# Minibinder mutations against a siderophore-interacting protein C-terminal domain-containing protein

Target sequence: MYVIASDSTVVSRAAGRVLIAGTEANLDEVRAVVATLGDRARGQIFVEVPDAGHIDPIATPERVTVTWLTRDTRSGEMGTGLACAPGQALGRAIRAWVGEMSTGVSEIDGDDVCVWIGRDVPNDYVLV

Starting binder sequence: SRRYEGLRELFRRARRRGFRFTRRQLQRVIEEFLRFVREQGEEALENRNEEDILRDILERAGMSEHWRRIFQ

The predicted pose of the binder on its target:
Amino acid sequence: MYVIASDSTVVSRAAGRVLIAGTEANLDEVRAVVATLGDRARGQIFVEVPDAGHIDPIATPERVTVTWLTRDTRSGEMGTGLACAPGQALGRAIRAWVGEMSTGVSEIDGDDVCVWIGRDVPNDYVLV
Amino acid sequence: SRRYEGLRELFRRARRRGFRFTRRQLQRVIEEFLRFVREQGEEALENRNEEDILRDILERAGMSEHWRRIFQ
């Protein structure tokens, strides 16, 4: 069972599906949590970074996908023309992933998701 | 990375033995592992006996009585 390190809600146990989310400030924590995964784990990792130069690959189980979210290539608040603030791209990705997972998911699958979100991610971006 | 091999091995053994970490136990183990690396340096992981390090981490996480169930 994997445990949320933030205020986010986890559906109890990590039987093989995970959502791991962090920024460049959380890379050590993200890598540690990934190291706890079994070979049959499946799910998604989102790591938000300032730019592509901060991408530092993470070795993961075959069925776990890593998506790097560069802030400098993404729009921040609508209408401002600014790039994303820390946590903003991450929050968008988390909400999209949760939306995809909530369509038709059985009651048993609700117990198979482990969510870990880095301590520095603003809580208002977390909807899990 | 070789830094996390000990943590990977701890959880692999636990899974093989049917041991399930509670949410709190997982948080504590991750926290204590990262504290160990921060305080002792990455080199300690390569120069010290892995099982001794993991036992120390489990003790600091409040899980000293679980050592035998995981590593035996």

All structures and effects on binding described here are computed predictions, not measurements.

## Design 1: arginine 8 to isoleucine

The binder is altered by mutating arginine 8 to isoleucine, and its predicted grip on the target loosens sharply. In the parent sequence, Arg8 lies in the first helix against target Ala35, whereas the mutant cannot be placed on the target reliably. A short, β-branched side chain may lack the reach or suit the helix less well, though one small contact hardly explains so large a loss. The mutation is dropped.

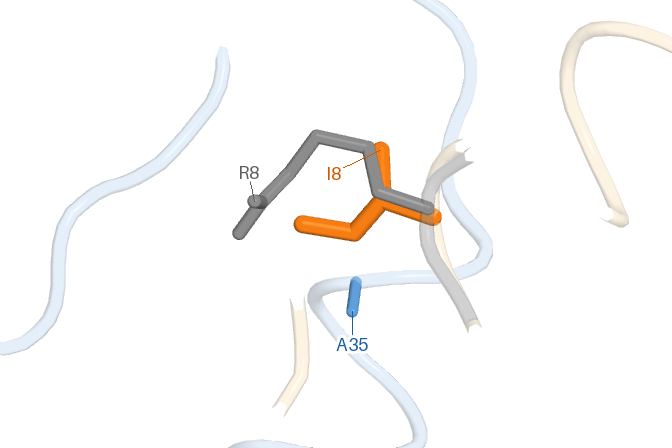
Arginine 8 to isoleucine near target Ala35, overlaid on the parent's pose, with the old side chain gray, the new one orange and target residues blue. Here and below, any dashes link polar atoms that lie close in one sampled model; the description keeps to bonds found in a majority of the models.

## Design 2: phenylalanine 21 to leucine, arginine 23 to methionine, leucine 34 to tryptophan

If tested, this triple mutant is expected to come out far behind the parent sequence. In the binder's second helix, Arg23 rests on target Val3 and Leu34 on target Asp28, Glu29 and Ala32, while loop residue Phe21 has no lasting contact. The mutant has no dependable binding position. Tryptophan could be too bulky at 34, but the three effects cannot be separated, and none of the mutations is kept.

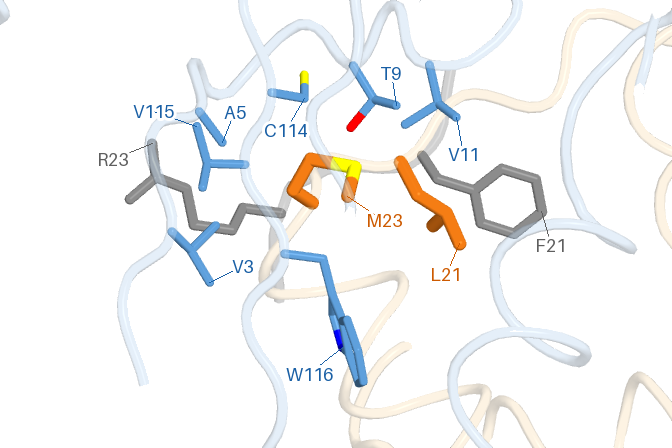
Arginine 23 to methionine and phenylalanine 21 to leucine, with target Val3, Val11, Cys114 and Trp116.

## Design 3: arginine 3 to glutamine, arginine 20 to lysine, glutamine 27 to glycine

Predicted affinity after these mutations stands far below that of the parent sequence, and no convincing complex forms. Neutral glutamine cannot reproduce the salt bridge from binder Arg3 to target Asp28. Lysine keeps a positive charge at loop position 20, which lies near target Arg13 in the parent. Binder Gln27 has no consistent contact, but glycine there may weaken the second helix. The parent is retained.

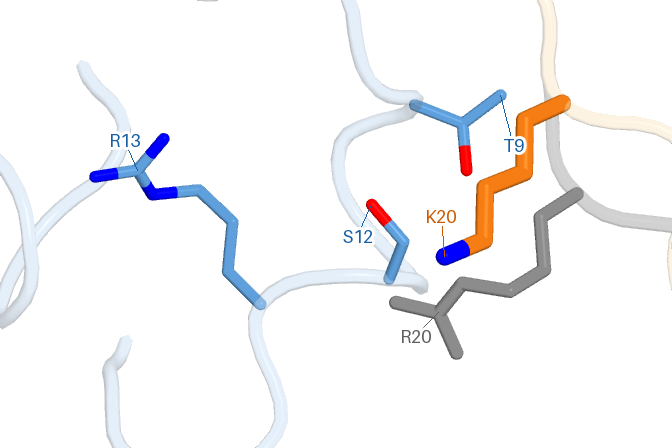
Arginine 20 to lysine, with target Thr9, Ser12 and Arg13.

## Design 4: arginine 8 to glutamate, arginine 20 to leucine, glutamine 27 to methionine

Modelled binding moves steeply downward from the parent sequence with this combination, and the binder's placement becomes uncertain. Leucine at 20 removes a positive charge near target Arg13, and methionine replaces a binder glutamine with no regular partner. Any benefit is hidden, perhaps by the charge reversal at binder position 8, beside target Ala35, where design 1 already shows sensitivity. All three are discarded.

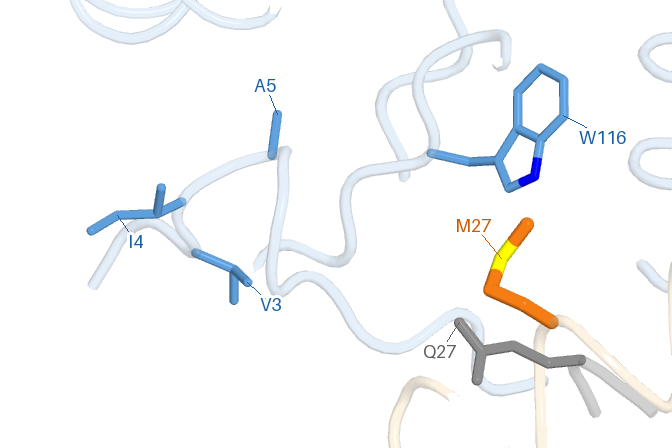
Glutamine 27 to methionine, with target Val3, Ile4, Ala5 and Trp116.

## Design 5: glutamine 40 to arginine, serine 64 to leucine, glutamine 72 to asparagine

This design's predicted fit to the target is better than that of the parent sequence. The binder positions lie in the second helix, the fifth helix and the C-terminal tail, respectively, and none holds a contact with the target before or after. The contacts therefore do not explain the gain. Leucine favors helices more than serine does, so an effect on the binder's fold is conceivable. All three mutations enter the parent sequence.

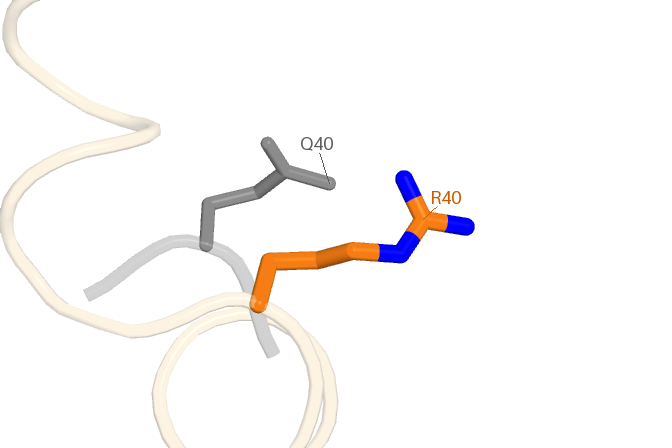
Glutamine 40 to arginine, with no target residue close enough to draw.

## Design 6: arginine 8 to valine, arginine 23 to serine, leucine 26 to glycine

The computed outcome for engagement of the target is a large loss, with no trustworthy bound arrangement. In the current parent, binder Arg8 only grazes target Ala35 and binder Arg23 grazes target Val10, while binder Leu26 sits against target Thr36. All three side chains shrink. Glycine removes the packing at 26 and may also loosen the helix, though its share of the loss is unknown. The parent stays.

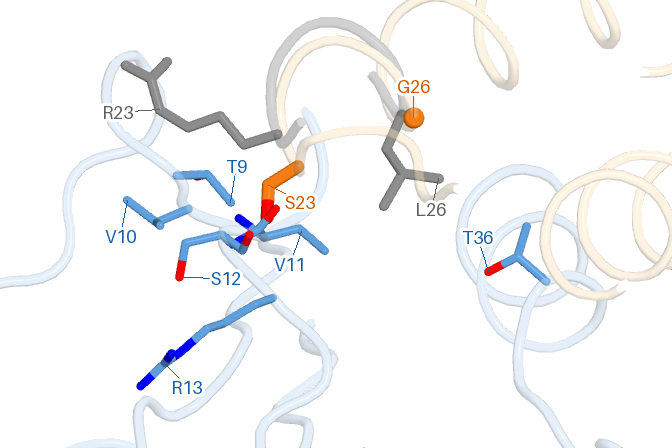
Arginine 23 to serine and leucine 26 to glycine, overlaid on the parent's pose, with target Val10, Val11 and Thr36.

## Design 7: leucine 7 to threonine, arginine 15 to isoleucine, leucine 34 to threonine

With these three mutations, the binder's predicted hold on the target is greatly weakened. In the parent, binder Leu7 covers target Ala32 and binder Leu34 meets target Asp28 and Glu29. Binder Arg15 hydrogen-bonds to the backbone of target Thr36 and leans on Gly38. Threonine offers less nonpolar surface than leucine, and isoleucine's side chain cannot donate a hydrogen bond. Together these losses may explain why the mutant finds no settled position. It is set aside.

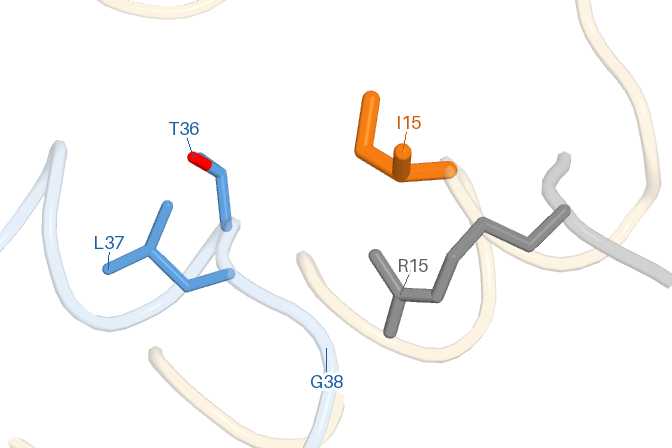
Arginine 15 to isoleucine, overlaid on the parent's pose, with target Thr36, Leu37 and Gly38.

## Design 8: isoleucine 30 to valine

In a test, isoleucine 30 to valine is expected to finish behind the parent sequence. From the binder's second helix, Ile30 reaches both Ala32 and Val33 on the target helix. Valine, one carbon smaller, keeps Ala32 but loses Val33. This suggests that the nonpolar patch needs isoleucine's full length, and Ile30 is retained.

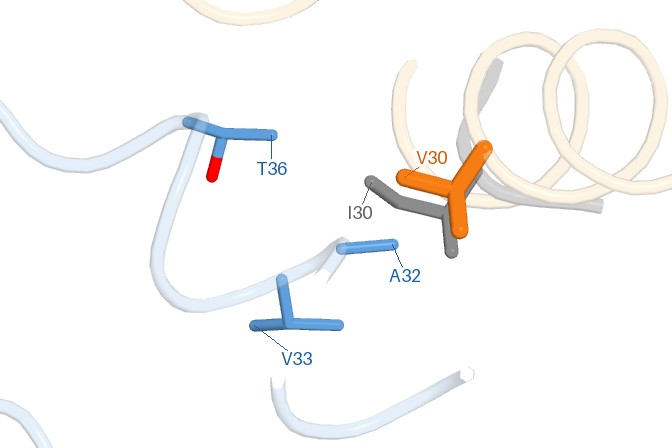
Isoleucine 30 to valine, with target Ala32, Val33 and Thr36.

## Design 9: arginine 23 to methionine

Predicted affinity after arginine 23 to methionine stands above that of the parent sequence. Binder Arg23 only brushes target Val10, whereas Met23 settles against Cys114 and Trp116 on a target strand. Binder Leu26 also gains contact with Trp116. A flexible, uncharged side chain probably suits this sulfur-containing and aromatic surface better. The result also suggests that design 2 suffers from its other mutations. Met23 is carried forward.

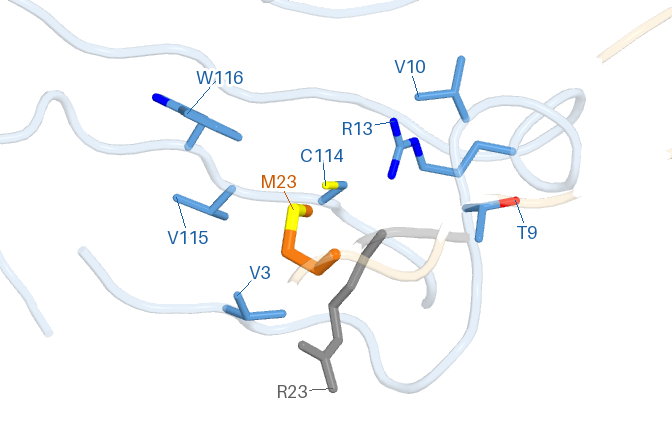
Arginine 23 to methionine, with target Val10, Cys114, Val115 and Trp116.

## Design 10: arginine 15 to phenylalanine

Modelled binding after arginine 15 to phenylalanine falls far below the parent sequence, leaving no credible complex. Binder Arg15 hydrogen-bonds to the backbone of target Thr36 and lies against Gly38, where the target helix gives way to a loop. Helix ends of this kind expose carbonyl oxygens, which arginine can satisfy and a phenyl ring cannot. That lost bond is a likely cause, and arginine stays.

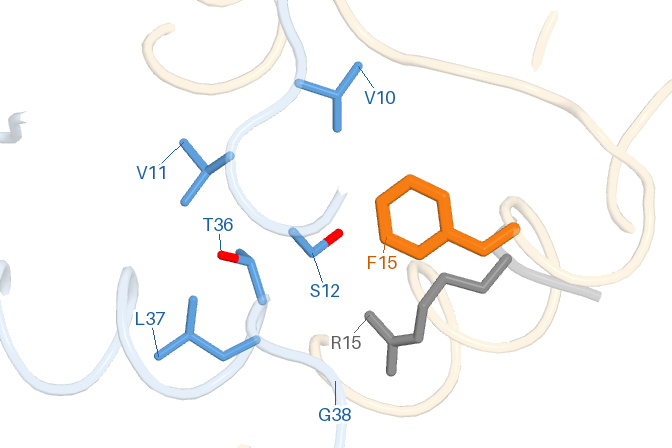
Arginine 15 to phenylalanine, with target Thr36, Leu37 and Gly38.

## Design 11: arginine 8 to glutamate, phenylalanine 11 to isoleucine, leucine 34 to glutamate

The predicted interface is much poorer than that of the parent sequence, and the binder has no clear docking position. Glutamate in place of binder Leu34 would face target Asp28 and Glu29, inviting repulsion. Isoleucine removes the binder ring that rests on target Thr36, and binder Arg8 is no longer there to skim target Ala35. Any of these could contribute, and none is adopted.

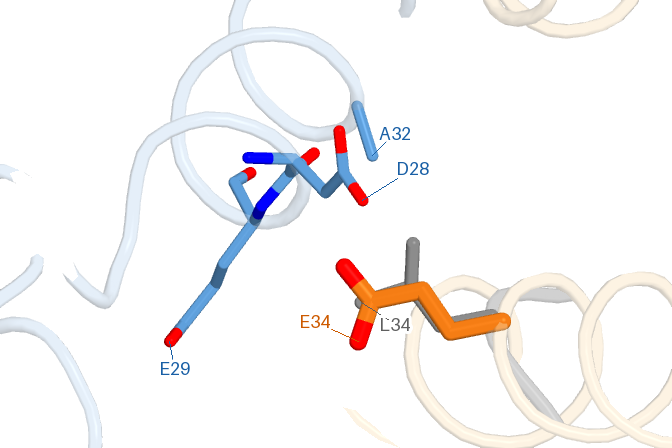
Leucine 34 to glutamate, overlaid on the parent's pose, with target Asp28, Glu29 and Ala32.

## Design 12: tyrosine 4 to leucine, arginine 8 to tyrosine, leucine 26 to threonine

For predicted engagement of the target, these mutations bring a large loss. In the parent, binder Tyr4 hydrogen-bonds to target Asp28 and lies along Arg31 and Ala32. Binder Arg8 grazes target Ala35, and binder Leu26 bridges target Thr36 and Trp116.

The mutant docks differently, with Leu4 on target Val98, Tyr8 on target Arg95 and Leu127, and Thr26 also on Leu127. Losing the hydroxyl at 4 and nonpolar bulk at 26 may release the original arrangement. The parent is unchanged.

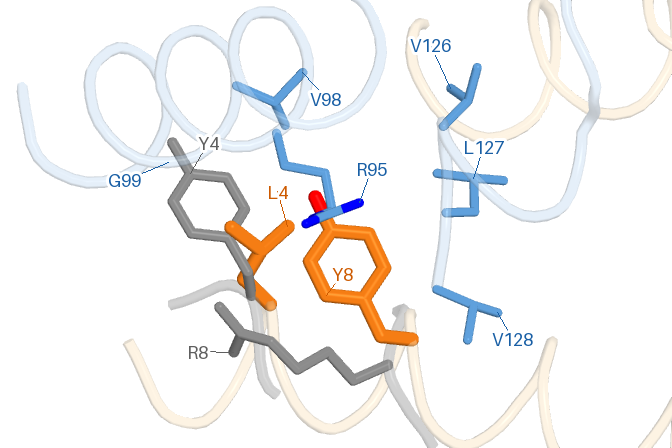
Tyrosine 4 to leucine and arginine 8 to tyrosine, with the parent overlaid on the mutant's pose, near target Arg95, Val98 and Leu127.

## Design 13: arginine 3 to lysine, phenylalanine 21 to leucine, glutamine 27 to tryptophan

Altered at these three positions, the binder is predicted to grip the target much more loosely. Binder Lys3 preserves the salt bridge to target Asp28, and Leu21 lightly touches target Val11 as well as the Val10 that Phe21 brushes. Binder Trp27 keeps Gln27's contact with target Trp116 and adds target Met1. However, binder Leu26 and Ile30 both lose Trp116, so the large ring may be crowding out its neighbors. The mutations are not kept.

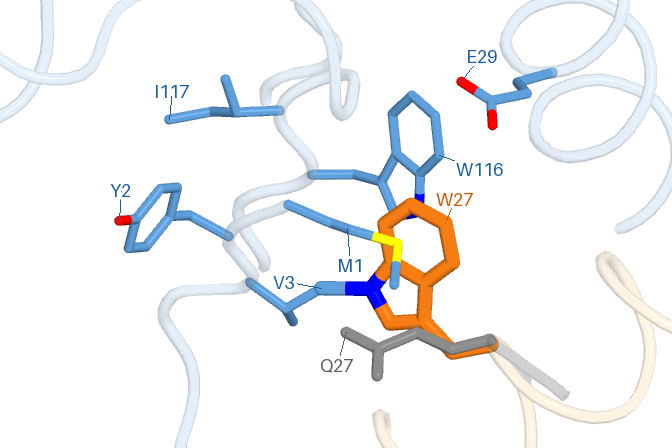
Glutamine 27 to tryptophan, with target Met1, Val3, Glu29 and Trp116.

## Design 14: isoleucine 53 to valine, methionine 63 to leucine, histidine 66 to glutamate

If tested, this combination is predicted to come out ahead of the parent sequence. Position 53 lies in the binder's fourth helix, and 63 and 66 in its fifth. None has a persistent target contact in either version, so the contacts offer no explanation. Changes in the binder's internal packing or overall charge are possibilities. All three mutations join the parent sequence.

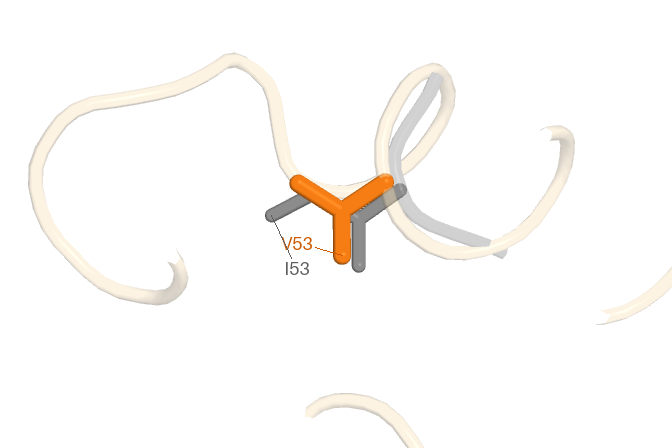
Isoleucine 53 to valine, with no target residue near enough to show.

## Design 15: methionine 23 to tryptophan

Computed affinity after methionine 23 to tryptophan stands below that of the parent sequence. Binder Met23 sits on target Cys114, while Trp23 contacts target Trp116 instead. Across the interface, binder Tyr4 loses its hydrogen bond to target Asp28. The rigid ring may shift the binder slightly where methionine can bend to fit. Methionine is kept.

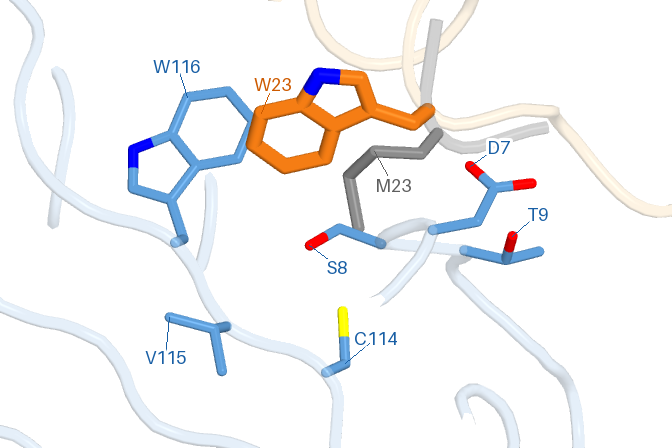
Methionine 23 to tryptophan, with target Cys114, Val115 and Trp116.

## Design 16: arginine 15 to alanine, arginine 20 to glutamine, phenylalanine 21 to arginine

Modelled binding drops far below the parent sequence with this set, and no reliable complex emerges. Alanine cannot make binder Arg15's hydrogen bond to the backbone of target Thr36, a loss consistent with design 10. In the binder's loop, Arg20 now rests on target Ser12 and Phe21 skims target Val11, so shortening one and charging the other may add to the cost. The parent stands.

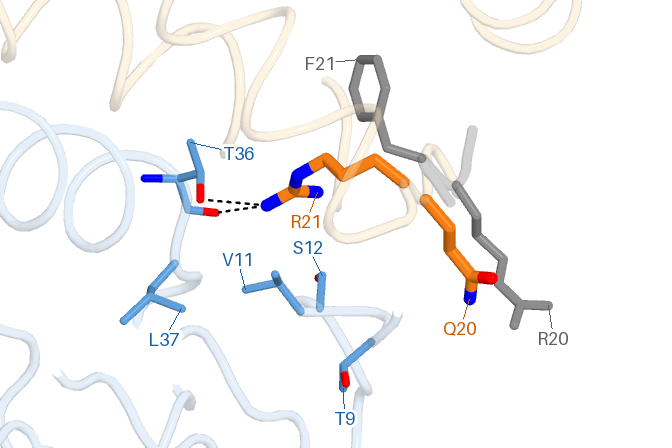
Phenylalanine 21 to arginine and arginine 20 to glutamine, with target Val11, Ser12 and Thr36.

## Design 17: arginine 3 to valine, tyrosine 4 to asparagine, arginine 15 to lysine

The predicted fit of this mutant is far worse than that of the parent sequence, and its position on the target is unresolved. Valine removes the salt bridge from binder Arg3 to target Asp28. Asparagine is probably too short to copy binder Tyr4's bond to Asp28 or its cover of target Arg31 and Ala32. Lysine keeps the charge at 15 but may not reproduce the bond to target Thr36. None is carried forward.

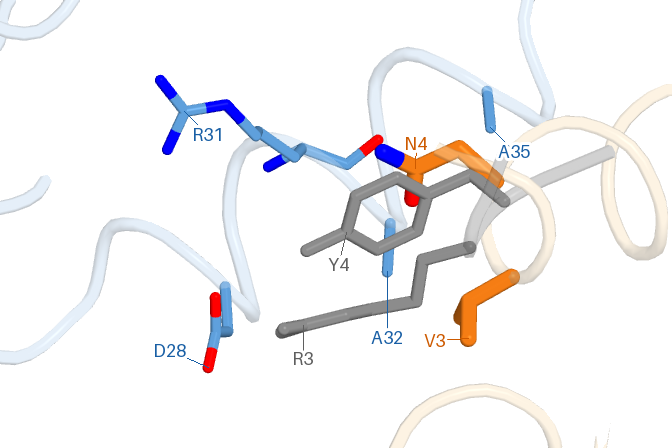
Tyrosine 4 to asparagine and arginine 3 to valine, overlaid on the parent's pose, with target Asp28, Arg31 and Ala32.

## Design 18: arginine 3 to tyrosine, methionine 23 to arginine, leucine 63 to phenylalanine

The predicted result for target engagement is a large loss. Binder Tyr3 has no stable contact to replace the salt bridge with target Asp28, and binder Tyr4 loses its bond to the same residue. Binder Arg23 exchanges methionine's packing on target Cys114 for a hydrogen bond to the backbone of target Ser6. Binder Leu7 gains target Ala35 and Thr36, while position 63 remains out of contact. The new contacts apparently fail to compensate, and the parent is retained.

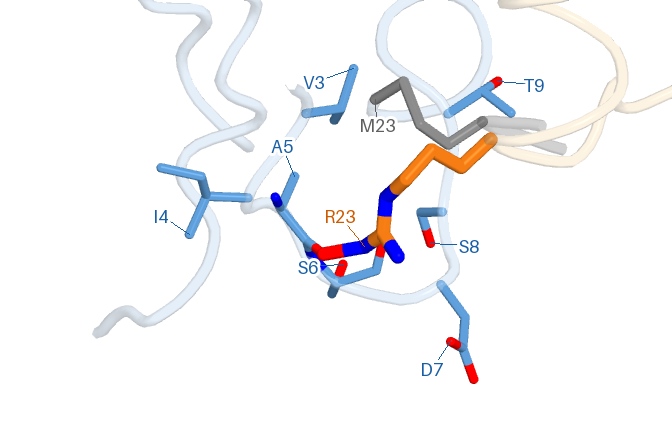
Methionine 23 to arginine, with target Ala5, Ser6 and Asp7.

## Design 19: phenylalanine 11 to tryptophan, phenylalanine 21 to leucine, glutamine 27 to leucine

These mutations loosen the binder's predicted grip severely, leaving it without a well-defined position. In the parent, binder Phe11 rests on target Thr36, Phe21 brushes target Val11 and Gln27 lies against target Trp116. Tryptophan may overfill the space at 11. Leucine at 21 also appears in designs 2 and 13, both large predicted losses, but is never tried alone. The set is discarded.

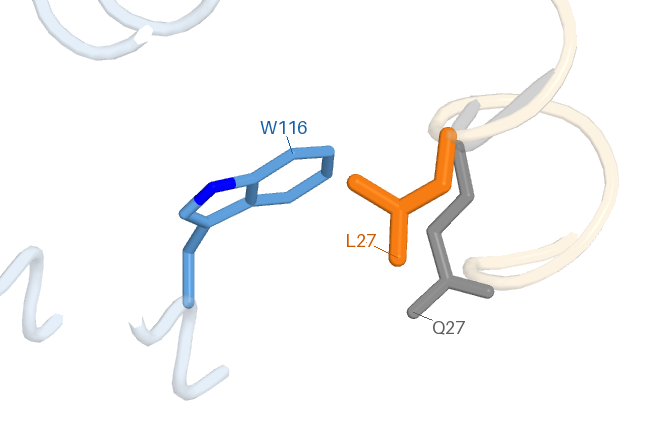
Glutamine 27 to leucine, overlaid on the parent's pose, with target Trp116.

## Final design

Design 14 is the best overall, with a confidently modelled interface and predicted binding far better than the start. It combines the mutations of designs 5, 9 and 14, of which only Met23 contacts the target.

Final binder sequence: SRRYEGLRELFRRARRRGFRFTMRQLQRVIEEFLRFVRERGEEALENRNEEDVLRDILERAGLLEEWRRIFN

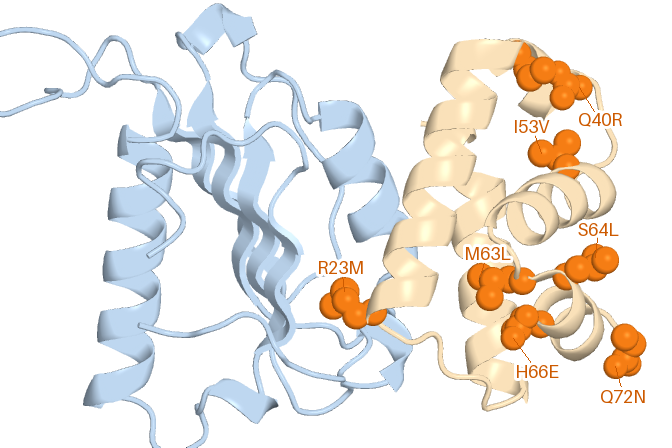
The final complex, with the target pale blue, the binder pale orange and side chains that differ from the start as orange spheres.

## What the target wants from a binder

The predictions favor nonpolar cover over the target helix from Asp28 to Thr36, with polar anchors at both ends. At target Asp28, binder Arg3 supplies a positive charge and Tyr4 a hydrogen bond. At the other end, binder Arg15 donates a hydrogen bond to the Thr36 backbone. Binder Leu7, Phe11, Leu26, Ile30 and Leu34 provide the packing, with Arg8 beside target Ala35. On the target strand, flexible Met23 suits Cys114, while binder Leu26, Gln27 and Ile30 share Trp116.

Single mutations argue against isoleucine at binder position 8, phenylalanine at 15, valine at 30, and arginine or tryptophan at 23. Combined mutations suggest, less firmly, avoiding an uncharged residue at 3, an acidic one at 34, a small one at 26, a bulky one at 27 and replacements of Phe21. Positions away from the interface can also improve predicted binding, for reasons the contacts do not reveal.